Mutating a nanobody against a Bacillota exo-alpha-sialidase

Target, exo-alpha-sialidase (possibly one domain of it): MVKSDIPLSAQSFTGRGVIQPTLWEGENGTVHMLMRSSEGQIYRADSENYGQIWGCAYPTGLPNNNSGIAVVKTDDGLLVLCMNPVSKNFGPRTPLILMVSEDNGSSWEEECILENAGNPFSKETAEYSYPCIIADRNELLVTYTYNRKSIAINYMVRKER

Starting nanobody, numbered sequentially rather than by an antibody scheme: QVQLQESGGGLVQAGGSLRLSCAASGRTDDTYAYGWFRQAPGKEREFVAAIYTIGSPTNYADSVKGRFTISRDNAKNTVYLQMNSLKPEDTAVYYCAALVIYDDGELETYWGQGTQVTVSS

The predicted pose of the binder on its target:
């Protein structure tokens, strides 16, 4: 068993930094992680040696309100990321969306919306948070906390490329 | 502050179509969602449609689903409401709304001036 640290920039963070990693494996022993942060963006770190040594964490440009995220890599190499696309810390945990990447996380496109709060101008508060995602062949299973009262499960079938 | 200016209202026959536009200016970077509301004479302002600014999820009132489409042009900072199969019941002043998110996560709604839509039978 080997323990490693993820280096952070010497520049100060405005909050609690990065936490709760989600991982995928690339080719040739590469491993990649995304992390929620207090800095308005999802952060990424990479390892070229099977997760033994990691580079510095860096911002991705993807919005984050310090809410949980989850990523999975499909059999055909597509990344699927479940997230709340809100950049303000303490901001709403709505909507909940899936983003996809065909280039190992370098760029991302919206794939679909799992939940939205209906009328976002309503005073009623909705929360869709703490996702988990797995992939099996052309199917995706996504779970998340639904309004802090229950667990939602979404089963999805992808079209072939 | 964000400023909103609606256009595209007018008189149209039942079954017709109109496209409303909402130009957003000023401080638009922190807008969480845009929406359309409407208010008929003697009635309260009611929700019509909304679009989130990231990912572009949409939501509609039941009375307009399948007939109205909200969309957005990021390059022009403009939100649209395509209204098809219009009915006399759709007659109202239509308001654009912006839901702004502040650094502490609080939300506030800003309104445009409104544009009149009249659907004649």
């Amino acid at each position: 068993m080997v323990k490693s640290d993820i280096p952070l920039s010497a520049q100060s963070f405005t909050g609690r930094g990065v936490i709760q990693p989600t991982l995928w494996e690339g080719e040739n022993g590469t491993v990649h992680m995304l992390m929620r942060s207090s800095e308005g963006q999802i952060y990424r770190a990479d390892s070229e040696n099977y997760g033994q040594i990691w580079g510095c964490a860096y911002p991705t440009g993807l919005p984050n309100n310090n809410s949980g995220i989850a990523v999975v890599k499909t059999d055909d190499g597509l990344l699927v990321l479940c997230m709340n696309p809100v950049s303000k810390n303490f901001g709403p945990r709505t909507p909940l969306i899936l983003m996809v990447s065909e280039d190992n996380g370098s760029s991302w496109e919206e794939e679909c919306i799992l939940e939205n709060a209906g009328n976002p101008f309503s005073k009623e508060t909705a929360e869709y948070s703490y996702p988990c995602i797995i992939a099996d062949r052309n199917e995706l299973l996504v779970t998340y906390t639904y309004n802090r009262k229950s667990i939602a499960i979404n089963y999805m079938v992808r079209k072939e490329r | 502050q964000v400023q909103l200016q609606e256009s595209g209202g007018g008189l149209v026959q039942a079954g017709g179509s109109l496209r409303l536009s909402c130009a957003a200016s000023g401080r638009t970077d922190d807008t969480y969602a845009y929406g359309w509301f409407r208010q008929a004479p003697g009635k309260e302002r009611e929700f019509v449609a909304a679009i989130y600014t990231i990912g572009s999820p949409t939501n509609y009132a039941d009375s307009v689903k399948g007939r109205f489409t909200i969309s957005r042009d990021n390059a022009k900072n403009t939100v649209y409401l395509q209204m098809n199969s219009l009915k006399p019941e759709d007659t109202a002043v239509y308001y654009c709304a912006a839901l702004v998110i502040y650094d502490d996560g609080e939300l506030e709604t800003y309104w445009g001036q409104g544009t009149q839509v009249t659907v004649s039978s």

All structures and binding outcomes here come from computational prediction, not measurement.

Trial 1. G35V/A50D changes the binder's Gly35 in CDR1, which grazes the target's Phe121, and Ala50 in CDR2, which sits against target Pro120 and Phe121. Relative to the running best, for now the starting design, the variant greatly reduces predicted binding. It cannot be placed reliably on the target, so both mutations are dropped. Burying a carboxylate against two nonpolar rings is probably costly, and valine may crowd the same spot, but the two effects cannot be separated.

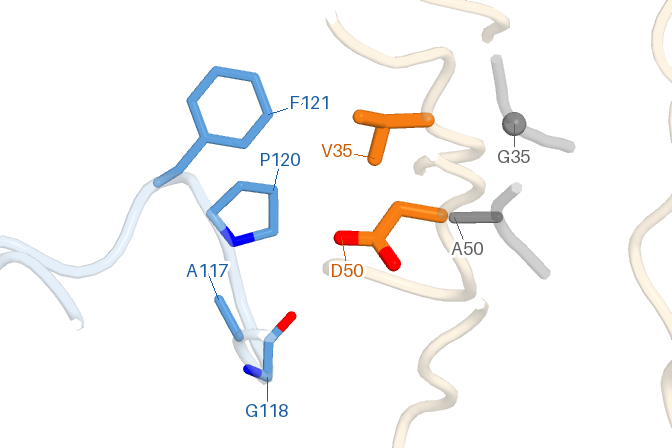
A50D and G35V near target Gly118, Pro120 and Phe121, with old side chains in gray, new ones in orange and target residues in blue. Throughout, dashed lines are the polar contacts of just the one model drawn; only those that persist from model to model count as bonds in the text.

Trial 2. L99F/Y102D alters CDR3, where Leu99 rests against the target's Pro120 and Phe121 and Tyr102 only brushes its Lys88. Following these mutations, the modelled complex shows severely impaired binding, and they are discarded. No dependable pose emerges. Phenylalanine keeps the hydrophobic character, so if position 99 is responsible, the likely trouble is fitting a larger, rigid ring into the leucine's space.

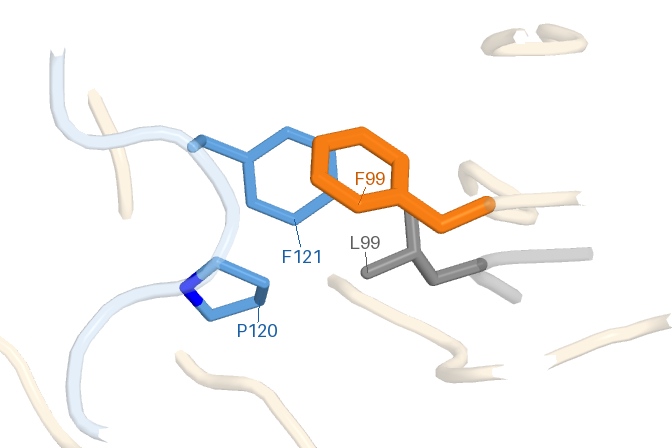
L99F beside target Pro120 and Phe121.

Trial 3. G35K/L99F replaces the binder's Gly35, at the edge of target Phe121, together with Leu99, which meets both Pro120 and Phe121. Predicted binding is much weaker than for the running best. Again the pose is uncertain, and nothing is kept. A long, charged lysine and a bulky phenylalanine both seem poor fits for a close nonpolar contact, and either could be enough to disrupt it.

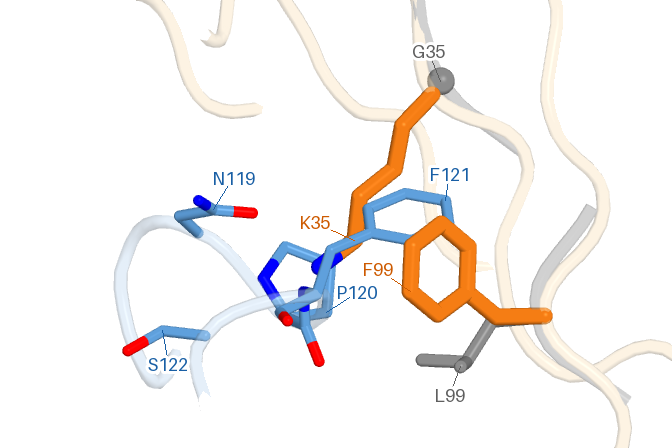
L99F and G35K, with the variant laid onto the earlier design's pose, near target Asn119, Pro120, Phe121 and Ser122.

Trial 4. S56H/G105I enlarges two lightly engaged binder residues: Ser56 in CDR2, near target Glu110, and Gly105 in CDR3, which skims the target loop from Asn89 to Pro92. Given these mutations, the binder is predicted to bind worse, so the running best stands. There is no trustworthy pose to inspect. Isoleucine may lack room beside that loop or disfavor a backbone shape that glycine allows, though the histidine could also contribute.

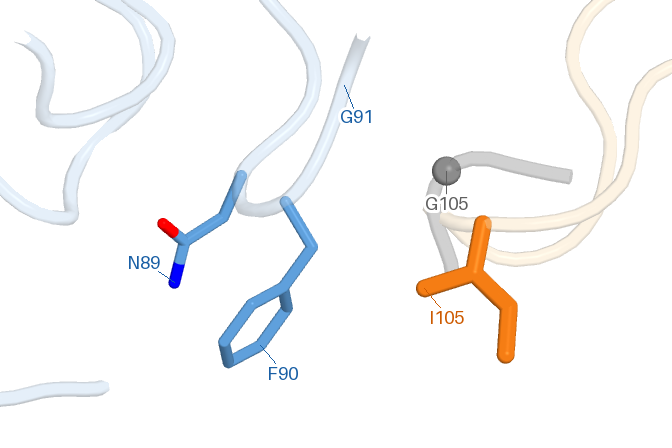
G105I, with the variant laid onto the earlier design's pose, beside target Asn89, Phe90 and Gly91.

Trial 5. I54G/P57I changes CDR2, where Ile54 leans on the target's Pro63 and Pro85, and Pro57 on its Pro95 and Ile113. The predicted effect on target engagement is an improvement, and this variant becomes the running best. Gly54 keeps only a faint contact with Pro85, while Ile57 holds Pro95 and Ile113 and also reaches target Ile97. The backbone of binder Ser56 gains a hydrogen bond to target Glu110, and binder Ile101 now meets target Gly91. Isoleucine plausibly suits this hydrophobic patch, and exchanging a proline while adding a glycine may let the loop settle better. Neither mutation can take the credit alone.

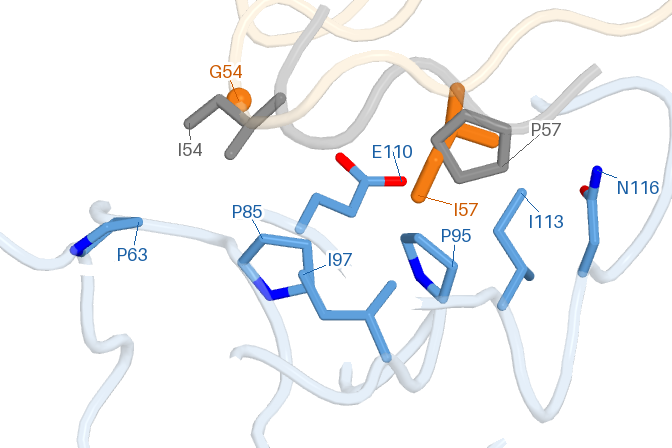
P57I and I54G among target Pro63, Pro85, Pro95, Ile97 and Ile113.

Trial 6. I57V/N59R shortens the binder's Ile57, which touches target Pro95, Ile97 and Ile113, and replaces its CDR2 neighbor Asn59, which hydrogen-bonds to target Asn116 and the Gly118 backbone. For predicted binding, the pair is inconsequential, and it is not carried forward. Val57 retains Pro95 and Ile113 but loses Ile97, and Arg59 lies against Asn116 and Gly118 without the hydrogen bonds. This suggests that the lost interactions are dispensable, or that the arginine's long side chain makes up for them.

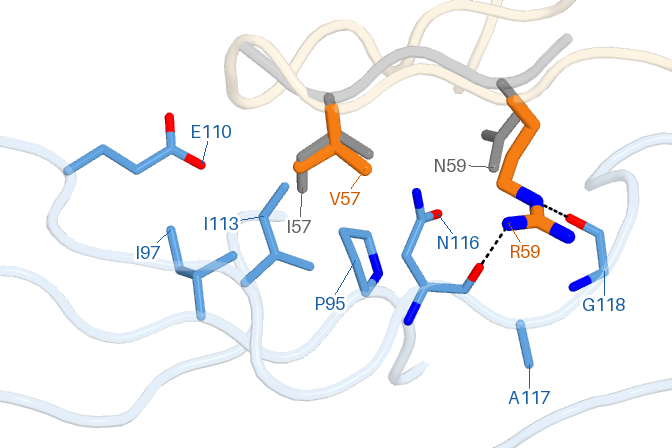
I57V and N59R near target Pro95, Ile97, Ile113, Asn116 and Gly118.

Trial 7. D30S/Y34R acts on CDR1, where Asp30 forms a salt bridge with the target's Lys88 and Tyr34 has only a glancing contact with its Phe121. The variant does essentially nothing to predicted binding, and the running best stays. Ser30 gives up the salt bridge, Arg34 remains marginal, and binder Tyr52 gains a hydrogen bond to the target's Gly118 backbone. The bridge may be worth little because it is exposed to solvent, or because binder Asp103 also pairs with Lys88.

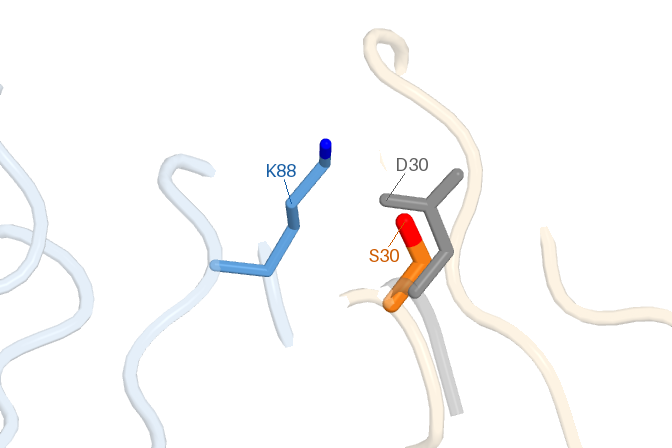
D30S beside target Lys88.

Trial 8. G35A/I101G adds a methyl group at the binder's Gly35, next to target Phe121, and strips the side chain from Ile101 in CDR3, which lies against target Lys88, Gly91 and Pro92. The modelled complex shows sharply impaired binding, and both mutations are set aside. The binder no longer finds a well-defined position. Losing the isoleucine probably removes useful packing and loosens CDR3, although position 35 may be too tight even for alanine.

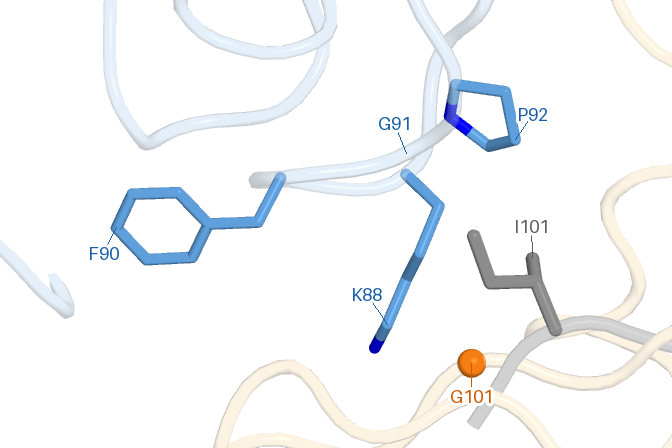
I101G near target Lys88, Phe90, Gly91 and Pro92.

Trial 9. A97F/Y102D changes Ala97 at the base of CDR3, in contact with target Phe121, and Tyr102, on the fringe of target Lys88. Binding is predicted to weaken, so the running best is retained. Phe97 touches both Pro120 and Phe121, while Asp102 forms no salt bridge with Lys88. The surrounding contacts shift: binder Ala33 loses Pro120, Ala50 loses Phe121, and Tyr52 leaves target Pro95 for Ala117 and the Gly118 backbone, while framework Phe47 picks up Pro120. The new ring seems to displace the target loop from its seat, though a cost from Asp102 cannot be excluded.

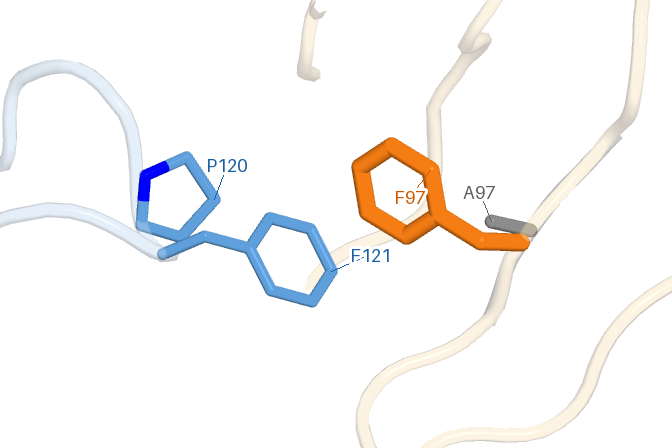
A97F against target Pro120 and Phe121.

Trial 10. L99P/D103Y replaces two CDR3 residues, Leu99 against the target's Pro120 and Phe121, and Asp103, salt-bridged to its Lys88. With these mutations the binder is expected to bind no differently, and they are not adopted. Pro99 keeps both of the leucine's partners, whereas Tyr103 loses the bridge and just grazes target Phe90. Binder Tyr32 gains contacts with Lys88 and Pro120, including a hydrogen bond to the Pro120 backbone, while binder Asn59, Ile101 and Leu107 each give up some packing. Gains and losses may cancel, and position 99 apparently accepts a compact nonpolar residue.

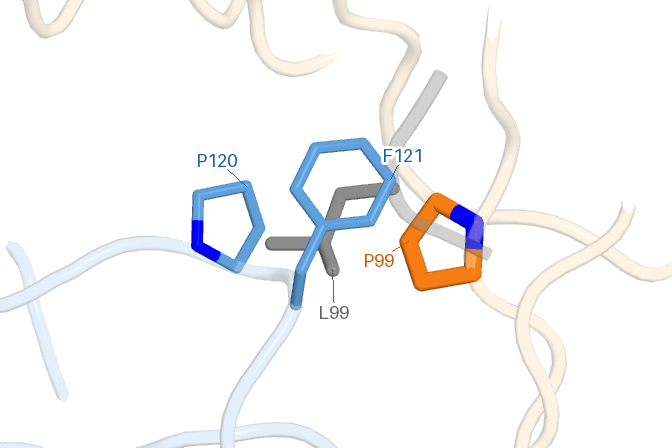
L99P against target Pro120 and Phe121.

Trial 11. A50F/G105Y puts aromatic rings at the binder's Ala50, which contacts target Pro120 and Phe121, and Gly105, which lightly touches target Phe90. Predicted target engagement falls far below that of the running best. No reliable pose is found, and the pair is dropped. The alanine is already in close contact, so a ring there probably collides with the target loop. Tyrosine at 105 may add a clash of its own.

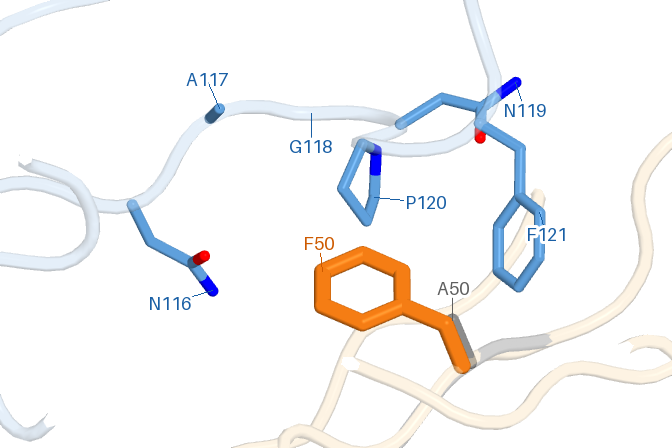
A50F beside the target loop from Asn116 to Phe121.

Trial 12. A50I/G55N changes two CDR2 residues, Ala50 against the target's Pro120 and Phe121, and Gly55, in slight contact with its Glu110. For predicted binding, the pair is very harmful and is not kept. The placement of the binder is again uncertain. Aspartate, phenylalanine and isoleucine at position 50 have all accompanied large losses despite their different chemistry, which points to size as the constraint, although each came with a second mutation.

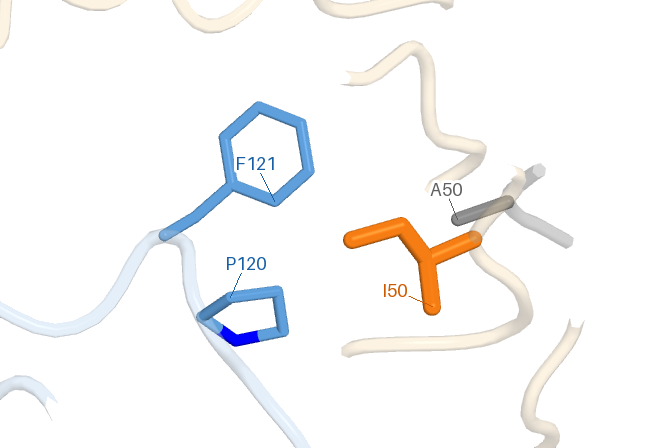
A50I beside target Pro120 and Phe121.

Trial 13. S56G/Y102L replaces the binder's Ser56, whose backbone hydrogen-bonds to target Glu110, and Tyr102, which brushes target Lys88. The variant improves predicted binding and becomes the running best. Gly56 has no persistent target contact, and Leu102 is as peripheral as the tyrosine was. Binder Tyr52 gains a hydrogen bond to the target's Gly118 backbone and Asn59 meets target Asn119, while Ile57 loses target Ile97. The benefit looks indirect: a more flexible CDR2 may sit closer to the Gly118 loop, though Leu102 could matter too.

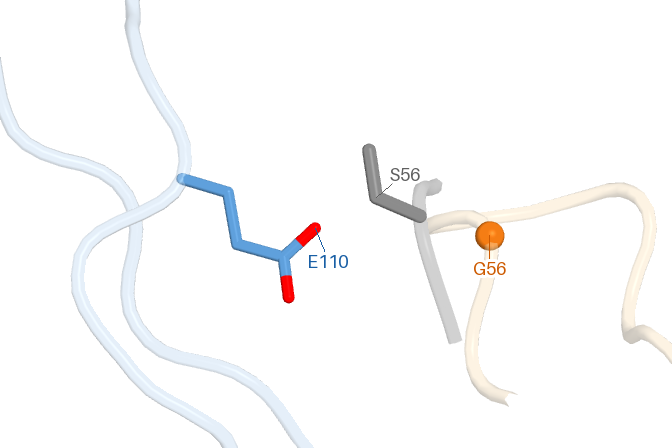
S56G near target Glu110.

Trial 14. I57M/L102I changes the binder's Ile57, now against target Pro95, Ile113 and Asn116, and Leu102, at the margin of target Lys88. The modelled complex shows impaired binding, leaving the running best in place. Met57 keeps Ile113 and Asn116 but loses Pro95, while Ile102 stays marginal. Isoleucine and valine both reach Pro95, so a side chain that branches near the backbone may fill this spot better than flexible methionine does. An effect of Ile102 on CDR3 remains possible.

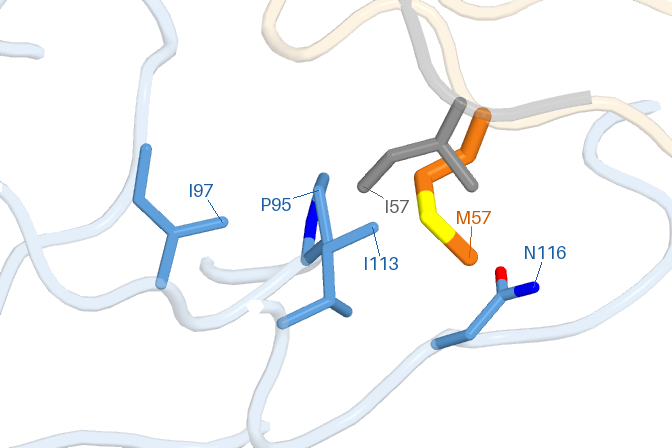
I57M among target Pro95, Ile97, Ile113 and Asn116.

Trial 15. Y52K/I57P replaces the binder's Tyr52, which touches target Pro95 and Pro120 and hydrogen-bonds to the Gly118 backbone, and returns Ile57, against target Pro95, Ile113 and Asn116, to proline. Predicted binding is much weaker than for the running best, and neither mutation is kept. Lys52 preserves the Gly118 bond and the Pro120 contact and adds a hydrogen bond to Asn116, and binder Tyr32 also meets Pro120. However, neither Lys52 nor Pro57 reaches Pro95. The extra polar contact seems a poor exchange for an aromatic ring against that proline, and Pro57 may also stiffen the loop unfavorably.

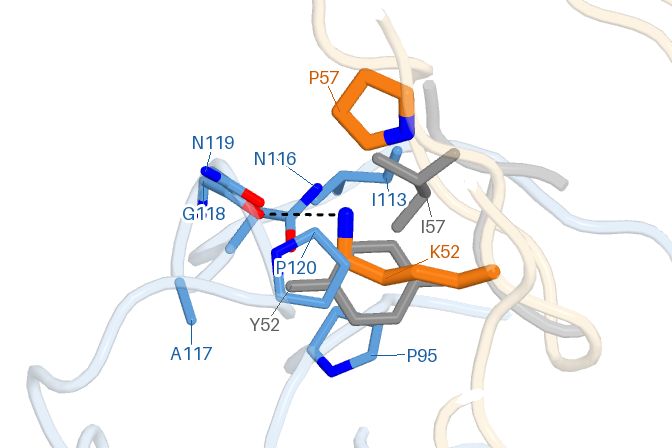
Y52K and I57P near target Pro95, Ile113, Asn116, Gly118 and Pro120.

Trial 16. T53V/T109S changes Thr53 in CDR2, which has no persistent target contact, and Thr109 in CDR3, which rests against target Phe121. Given these mutations, the binder is predicted to bind better, and both are carried forward. Neither Val53 nor Ser109 makes a lasting contact with the target, so the contacts do not explain the gain. A subtle change in loop shape is one possibility.

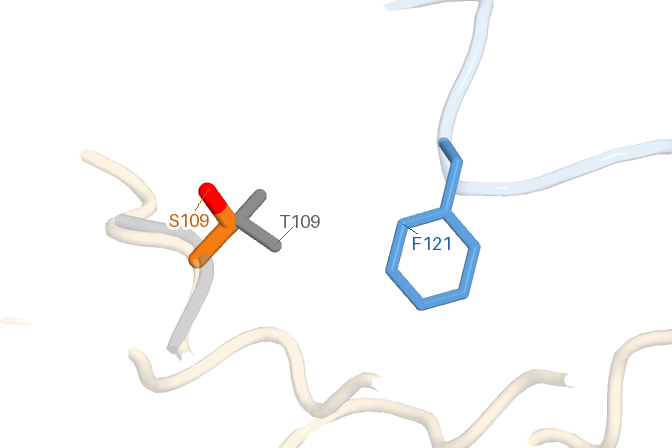
T109S near target Phe121.

The best design overall carries T53V/I54G/S56G/P57I/Y102L/T109S. It is predicted to bind far better than the starting nanobody, with moderate confidence in the modelled interface.

Final nanobody: QVQLQESGGGLVQAGGSLRLSCAASGRTDDTYAYGWFRQAPGKEREFVAAIYVGGGITNYADSVKGRFTISRDNAKNTVYLQMNSLKPEDTAVYYCAALVILDDGELESYWGQGTQVTVSS

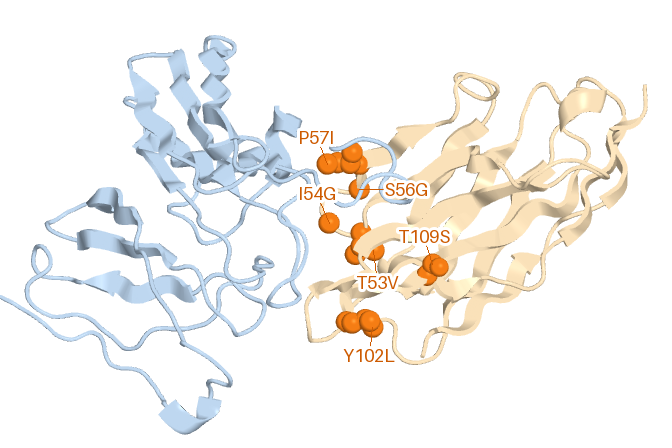
The whole final complex, with the target in pale blue, the binder in pale orange and the side chains that differ from the start as orange spheres.

The predictions favor a snug nonpolar cradle for the target's Pro120 and Phe121, built from binder Ala33, Phe37, Ala50, Ala97 and Leu99. Small residues appear to suit positions 35, 50 and 97, and leucine or proline suits 99. Added bulk or charge at these positions is best avoided, bearing in mind that every mutation was tested as part of a pair.

Around target Pro95 and Ile113, the models favor tyrosine at binder position 52 and isoleucine, or perhaps valine, at 57, with glycines at 54 and 56. Variants in which either 52 or 57 loses Pro95 fare worse. Binder Tyr52 and Asn59 supply hydrogen bonds along the target's Asn116 to Gly118 stretch, though Asn59 looks replaceable.

Along the target loop from Val86 to Thr94, the favored design keeps binder Tyr32, hydrogen-bonded to Thr94, hydrophobic Ile101 and Leu107 against Pro92, and a glycine at 105. The salt bridges from binder Asp30 and Asp103 to target Lys88 each appear dispensable, although they were never removed together. Overall, the predictions reward close hydrophobic fit more than added polar contacts or larger side chains.